Designing a minibinder against a Bacteroidota sensor of an ECF-type sigma factor

One arginine stands out in this site, meeting both acidic and aromatic side chains of the starting binder. It belongs to our target, a sensor of an ECF-type sigma factor from Bacteroidota. The binder has 68 residues and three helices. All structures and effects on binding here are computed by a model, not measured.

Target sequence: MRKIFTILCLSFYLVAQTANAQQQDTKFESLRVAFITDYVQLTPEESQKFWPVYNQYRAELKSLRKQYMASDRDDEDPGFADRKIEYAQKKLDIQKKYRPQLEQVIGAKKYSLLLSAEDKFKQELLRNIQERKK

Starting binder: SDELEEILIGIVEKAMDAKNMKEWRAAFKEFLRVWEENKDEDDPEIPDMFDLFFELLERLENRLEASQ

Predicted complex (target, then binder):
């Protein structure tokens, strides 16, 4: 049983219907949206301005990750460490690019919570996947 | 789709269970292959799963170091 997923889906079911009725949501996308909104305590007004900017940030990360995928090579991969370092640097650069826009919408305190929320969502997802093996 | 999601979760489980770098690397390459085969899929979470593998790599490195 995926208790966290079930609780998150139920608690945000009504909000998702009113805020994003015209968007196609995947299971994981809906969970991410609900988790971030709750953890950061986004108001309805903040959410309307936040999500377009945050999703633009995610689109840039997607592009970076596609570049990494295209450069990934064979089993030996002697350049792996260098590409991992380069990826980490470029990801940080993208994060810095979007920080002022996000802070302008939600403020510095909620921006700090957003960074924690991203890490916490990752940890929760991994924990739920681990527990599915039982 | 639910089927693609289950495939991806299975790959993450392989990376979680990796006992050495070779096993982690195999799971990561499997993830990249599945993503490339499904790059036209309109699922925004597949690209975000990328960083799960680097988190799992860090966990593996810590486990290997602790066993020294």
């Amino acid at each position: 049983m995926r208790k966290i997923f079930t609780i998150l889906c139920l608690s945000f079911y009504l909000v998702a219907q009113t805020a994003n009725a015209q968007q196609q949501d995947t299971k994981f996308e809906s969970l991410r949206v609900a988790f971030i909104t709750d953890y950061v305590q986004l108001t309805p007004e903040e959410s309307q301005k936040f999500w377009p900017v945050y999703n633009q940030y995610r689109a840039e990360l997607k592009s970076l990750r596609k570049q990494y995928m295209a450069s990934d090579r064979d089993d030996e991969d002697p350049g792996f460490a260098d590409r991992k370092i380069e990826y980490a640097q470029k990801k940080l650069d993208i994060q810095k690019k979007y920080r002022p826009q996000l802070e302008q919408v939600i403020g510095a305190k909620k921006y700090s919570l957003l960074l924690s929320a991203e890490d916490k969502f990752k940890q929760e997802l991994l924990r739920n996947i681990q527990e599915r093996k039982k | 789709s639910d089927e693609l999601e289950e495939i991806l979760i299975g790959i993450v489980e392989k990376a979680m269970d990796a006992k050495n770098m070779k096993e982690w690397r195999a799971a990561f390459k499997e993830f990249l292959r599945v993503w490339e085969e499904n790059k036209d899929e309109d699922d925004p979470e597949i690209p975000d799963m990328f960083d799960l593998f680097f988190e799992l790599l860090e966990r593996l490195e810590n486990r290997l170091e602790a066993s020294q």

That arginine is the target's Arg65. The binder's third helix lies against it, the second reaches toward the target's loop around Asp72, and the first rests near the target's Ile129. Every mutation is in the binder, and each trial is built on the running best and compared with it.

Trial 1. What do L8N and M16Q do together? Leu8 has no steady target contact, while Met16 packs on the target's Leu126, Ile129 and Gln130. Prediction: affinity falls sharply. Gln16 hydrogen-bonds to the backbone of target Leu126, but several second-helix contacts disappear. Asn8 makes no lasting contact either, so any harm from it is probably indirect, perhaps through the binder's own packing.

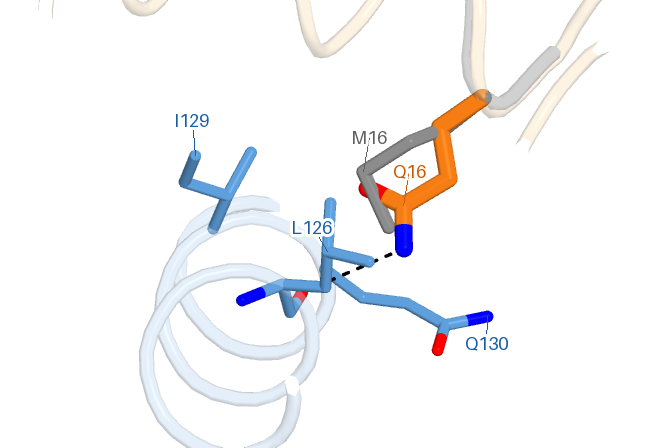
M16Q beside target Leu126, Ile129 and Gln130, with the old side chain gray, the new one orange and target residues blue. Dashes in these pictures mark polar contacts in a single prediction; the text counts only contacts that most of the models share.

Trial 2. How does the design fare with R25K, E45V and D48Y? Arg25 forms a salt bridge with target Asp72, and Glu45 and Asp48 both pair with target Arg32 and Arg58. Asp48 also reaches target Arg65. Prediction: the variant ranks far lower. Lys25 rests on target Phe80, Val45 grazes target Leu125, and Tyr48 packs on and hydrogen-bonds to target Arg32. All three positions give up their salt bridges, a likely cost on so basic a surface.

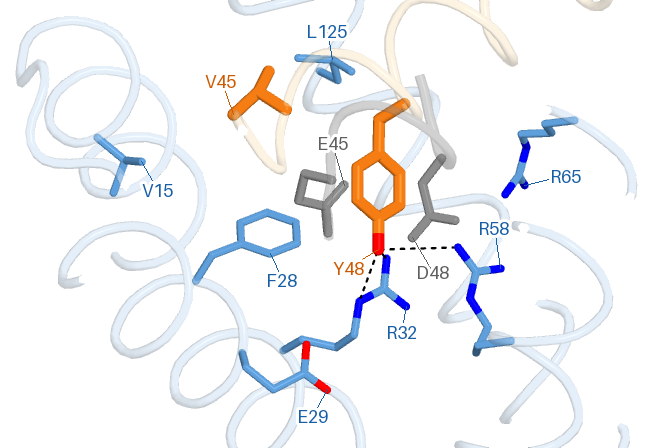
D48Y and E45V near target Phe28, Arg32, Arg58 and Arg65.

Trial 3. What follows from I9L with E36V? In the first helix, Ile9 packs on the target's Phe28, Ile129 and Arg132; in the second, Glu36 only brushes target Met69. Prediction: the pair is severely damaging. The model cannot place this binder with confidence, so there are no reliable new contacts to explain the result.

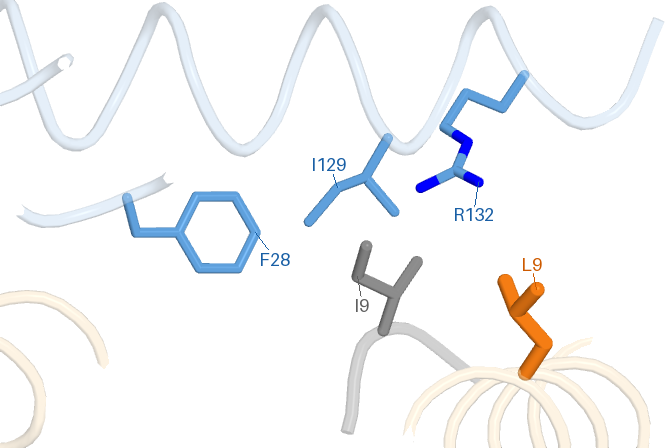
I9L overlaid on the earlier design's pose, with target Phe28, Ile129 and Arg132.

Trial 4. Where do L52M and R59P, both in the third helix, take us? Leu52 lies against the target's Lys122, Leu125 and Leu126, and Arg59 hydrogen-bonds to target Gln123. Prediction: affinity rises greatly, and this becomes the running best. The pose shifts, with Met52 settling on the target's Phe28, Phe121 and Leu125, while Pro59 hardly meets the target. Flexible methionine plausibly suits this hydrophobic patch, though proline may contribute by altering the helix. In the new pose, binder Glu55 faces the target's arginines.

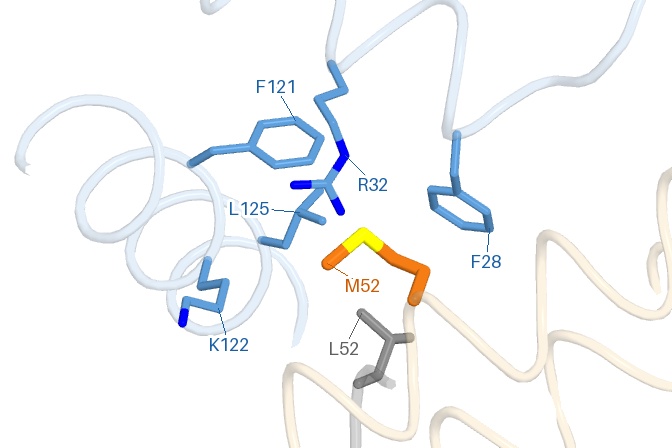
L52M among target Phe28, Phe121 and Leu125, with the old binder overlaid on the new pose.

Trial 5. Suppose we combine I7V, F28M and the reversal M52L? Ile7 has no stable target contact, the binder's Phe28 skims target Tyr68 and Asp72, and Met52 occupies its hydrophobic patch. Prediction: the variant binds more weakly. Val7 and Met28 offer the target little. Leu52 keeps target Phe28 and Leu125 but misses Phe121, suggesting that methionine's reach matters, although the other mutations could share the blame.

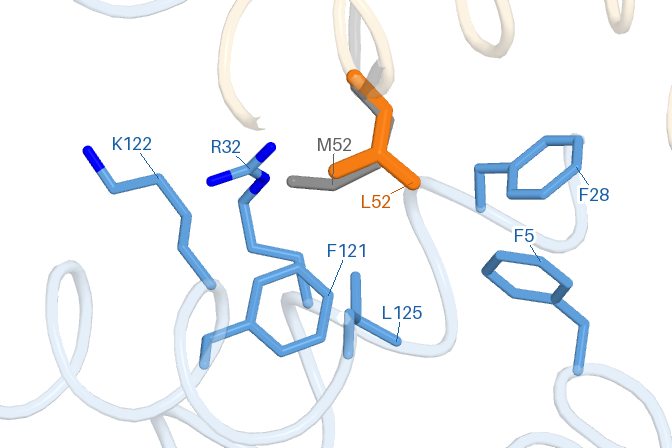
M52L with target Phe28, Phe121 and Leu125.

Trial 6. What about R25K, F28Q and D48N? Arg25 pairs with target Asp72, and binder Phe28 is marginal to the interface. Asp48 now hydrogen-bonds to target Thr26 and the backbone from Lys27 to Glu29. Prediction: affinity decreases. Lys25 pairs with target Asp75 instead, Gln28 brushes target Arg73, and Asn48 loses the hydrogen bonds. A carboxylate may be the better acceptor for that stretch of backbone.

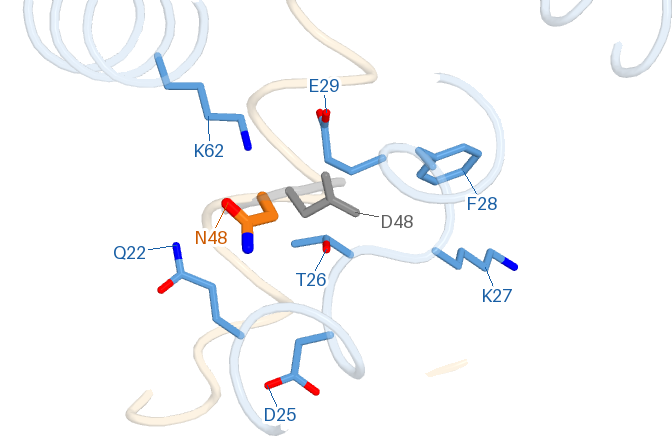
D48N beside target Thr26, Lys27, Phe28 and Glu29.

Trial 7. How do F53R, E55T and E61S play out in the third helix? Phe53 packs on target Phe28, Glu55 bridges to target Arg32, Arg58 and Arg65, and Glu61 pairs with target Lys84. Prediction: the design ranks far lower. No dependable pose emerges. Removing two acids and adding an arginine probably suits this positively charged face poorly, but we cannot separate the effects.

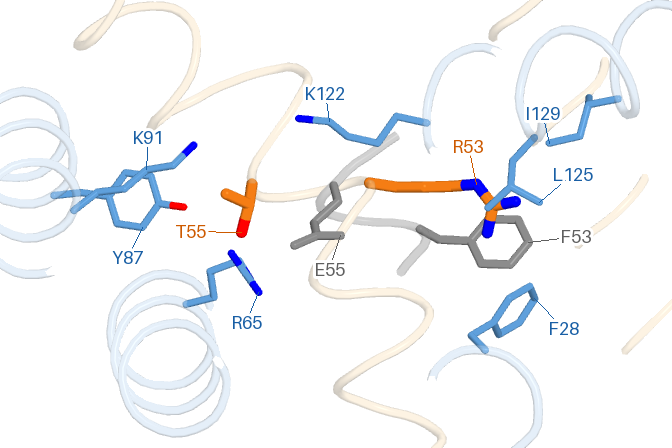
E55T and F53R overlaid on the earlier design's pose, near target Phe28, Arg65 and Leu125.

Trial 8. What happens with E6Q, I9F and E55N? Glu6 pairs with target Arg132, Ile9 packs on target Ile129 and Arg132, and Glu55 sits in the arginine cluster. Prediction: affinity falls. Phe9 keeps the same partners, but Gln6 scarcely reaches target Arg132 and Asn55 retains only a hydrogen bond to target Arg65. Neutral amides seem poor substitutes for these charges.

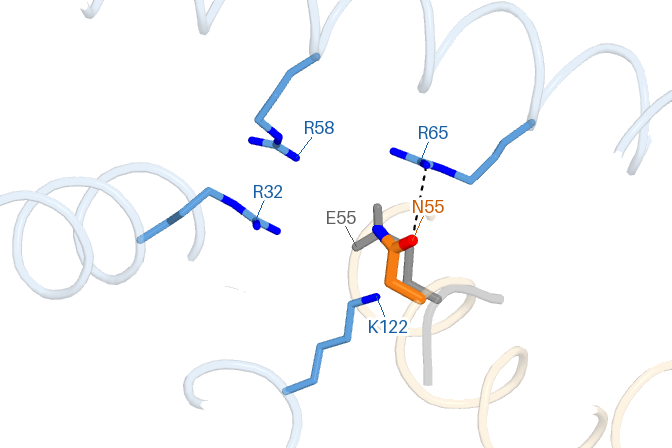
E55N with target Arg32, Arg58 and Arg65.

Trial 9. And if we introduce E6K, F28K and D48H? Glu6 has its bridge to target Arg132, binder Phe28 lightly touches the target, and Asp48 holds the region around target Thr26. Prediction: binding is much weaker. Lys6 finds no steady partner, Lys28 lies on target Met69, and His48 packs on target Gln23 and Thr26 without the former hydrogen bonds. The swing toward positive charge is a likely cause.

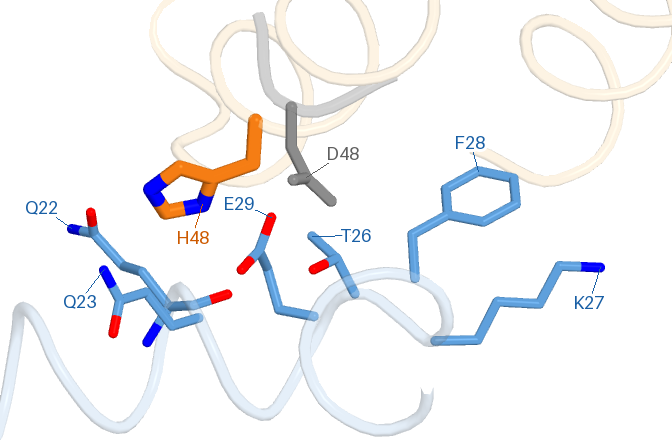
D48H near target Gln23, Thr26 and Phe28.

Trial 10. What comes of D51T with F54E? Asp51 bridges to target Arg58 and Arg65, while Phe54 packs among the target's Arg65, Tyr68, Met69 and Tyr87. Prediction: the combination is strongly damaging. Thr51 keeps only its packing on target Lys62. Glu54 gains a salt bridge to target Arg65 but leaves both tyrosines and the methionine. One new bridge apparently cannot repay the lost ring and Asp51's charge.

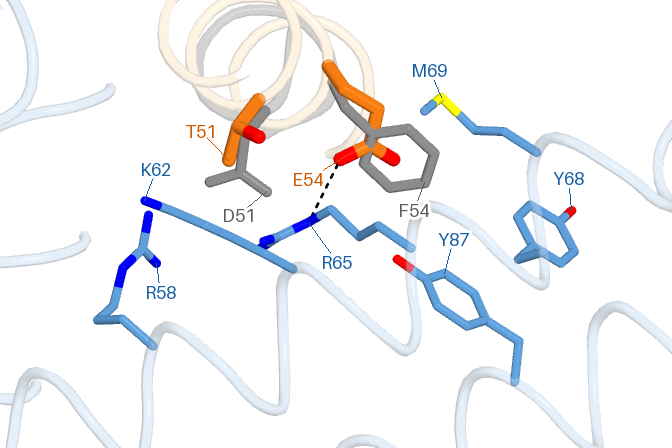
F54E and D51T with target Arg58, Arg65, Tyr68, Met69 and Tyr87.

Trial 11. How does M16Q behave when paired with R63Q? Met16 now packs on target Gln130, and Arg63 has no lasting target contact. Prediction: the pair is tolerated, ranking about level, and the running best stays. Gln16 keeps that packing and hydrogen-bonds to the backbone of target Leu126, while Gln63 remains uninvolved. This casts suspicion on L8N in trial 1, although the pose has since changed.

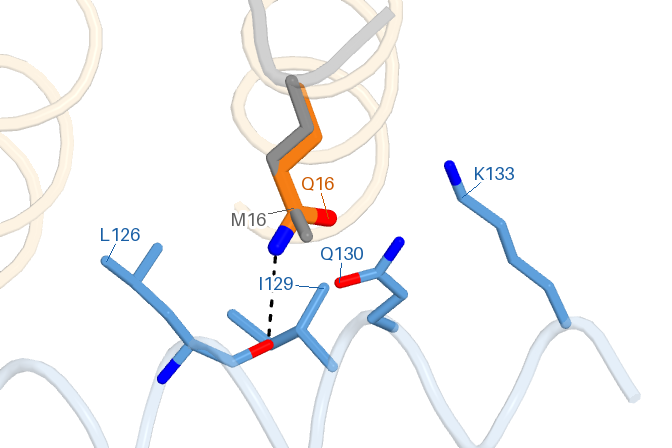
M16Q beside target Leu126, Ile129 and Gln130.

Trial 12. What do R25K and L32F bring to the second helix? Arg25 pairs with target Asp72 and packs on target Asp75 and Phe80; Leu32 rests on target Met69 and Asp72. Prediction: affinity decreases. Lys25 has no stable partner, and Phe32 keeps only target Met69. Both lose target Asp72, so arginine's reach and leucine's shape may each fit this loop better.

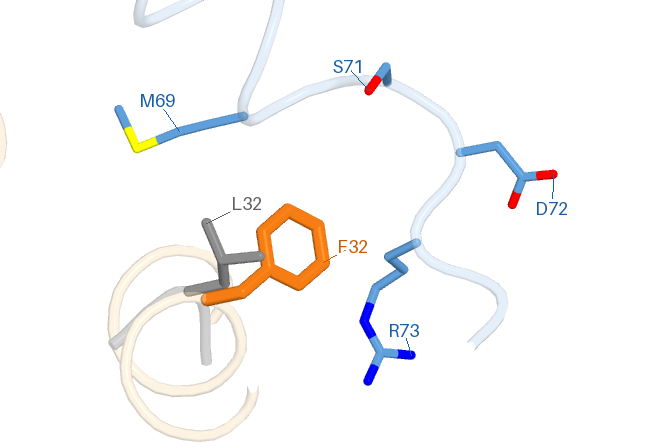
L32F near target Met69, Asp72 and Arg73.

Trial 13. Where do E6N, M52A and F54A leave the design? Glu6 bridges to target Arg132, Met52 reaches target Phe121 and its neighbors, and Phe54 lies by target Tyr68 and Tyr87. Prediction: it ranks far lower. Asn6 only skims target Arg132, Ala52 keeps just target Phe28, and Ala54 just target Arg65. Methyl groups probably leave both hydrophobic patches underfilled.

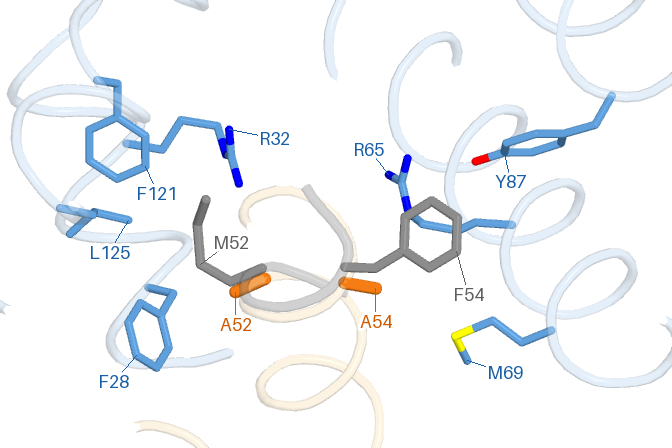
F54A and M52A with target Phe28, Arg65, Tyr87, Phe121 and Leu125.

Trial 14. What is the effect of M16F and E58D? Met16 touches target Gln130, while Glu58 hydrogen-bonds to target Tyr87 and pairs with target Lys91. Prediction: the variant binds more weakly. Phe16 adds packing on target Leu126, but binder Leu56 and Leu60 lose theirs on that residue. Asp58 barely reaches either former partner, suggesting that length matters as well as charge.

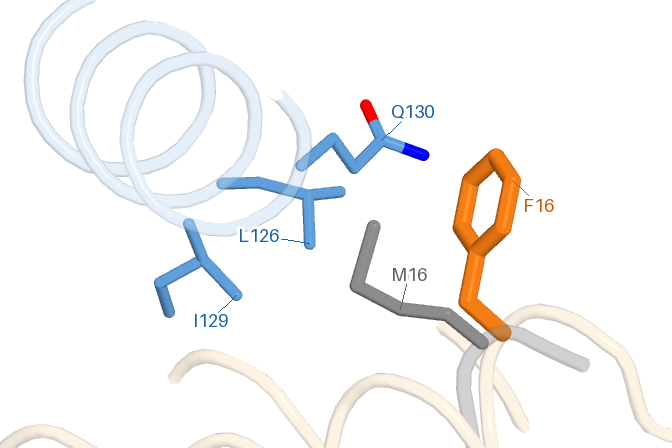
M16F beside target Leu126, Ile129 and Gln130.

Trial 15. How do E13Q, M16Q and P59A fare together? Glu13 packs on target Ile129 and Lys133, Met16 on target Gln130, and Pro59 grazes target Leu126. Prediction: the set is advantageous and becomes the running best. Gln13 and Gln16 keep the packing and hydrogen-bond to the target backbone at Ile129 and Leu126, respectively. Ala59 adds no contact but may steady the helix. Since trial 11 brought no gain with M16Q, the other mutations or the combination may be responsible.

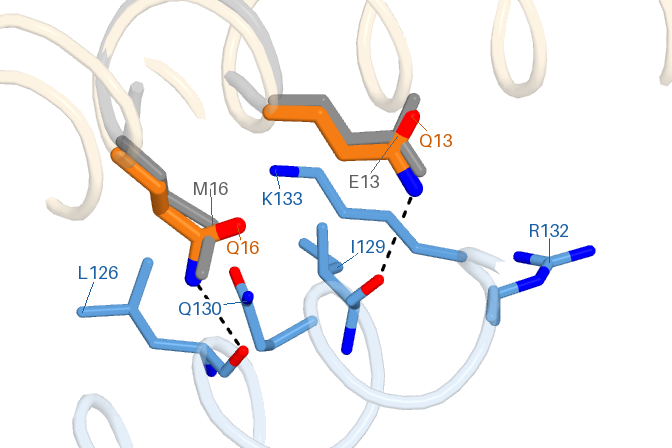
E13Q and M16Q along target Leu126, Ile129, Gln130 and Lys133.

Trial 16. What do Q13D, R25M and L56Y do? Gln13 bonds to the backbone of target Ile129, Arg25 bridges to target Asp72 and Asp75, and Leu56 packs on target Lys122, Leu125 and Leu126. Prediction: affinity falls steeply. Asp13 bonds to target Gln130 instead, Met25 keeps its packing but no salt bridges, and Tyr56 loses target Leu125. Each surrenders an interaction, so the cost may well be shared.

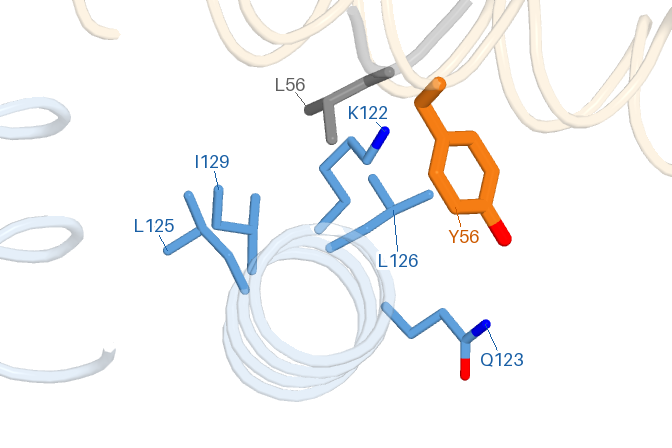
L56Y with target Lys122, Leu125 and Leu126.

The overall best is the design from trial 15. It carries E13Q, M16Q, L52M and R59A relative to the start, has a confidently modelled interface, and is predicted to bind far more tightly.

Final binder: SDELEEILIGIVQKAQDAKNMKEWRAAFKEFLRVWEENKDEDDPEIPDMFDMFFELLEALENRLEASQ

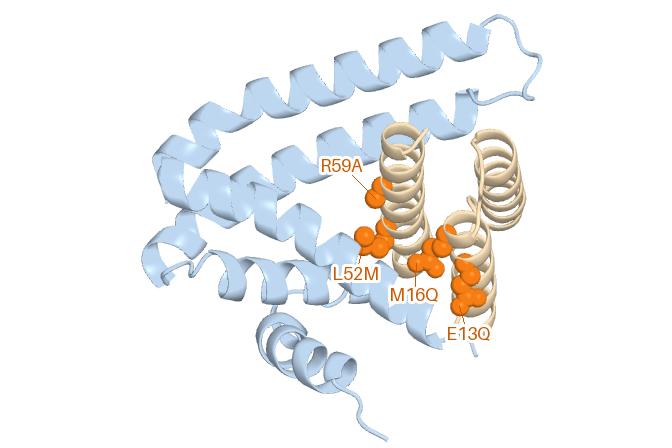
The final complex, with the target pale blue, the binder pale orange and side chains that differ from the start as orange spheres.

So what does this target want? Because mutations always come in groups, each preference is an inference. The predictions favor a third helix with methionine at 52 for target Phe28, Phe121 and Leu125, phenylalanine at 54 for target Tyr68, Met69 and Tyr87, and further hydrophobic packing from Phe53 and Leu56. Around these they favor acids: Asp51 and Glu55 for the target's arginine cluster, the longer Glu58 for target Tyr87 and Lys91, Glu61 for target Lys84, and Asp48 for target Thr26.

On the other helices, they favor Glu6 opposite target Arg132, glutamines at 13 and 16 to bond with the target backbone, Leu32 against target Met69, and Arg25 for the target's acidic loop. They disfavor neutralizing or reversing the salt-bridging charges, shrinking Met52 or Phe54, and putting aromatic rings at 32 or 56. Even a position with no target contact, such as binder Leu8, may not be free to change.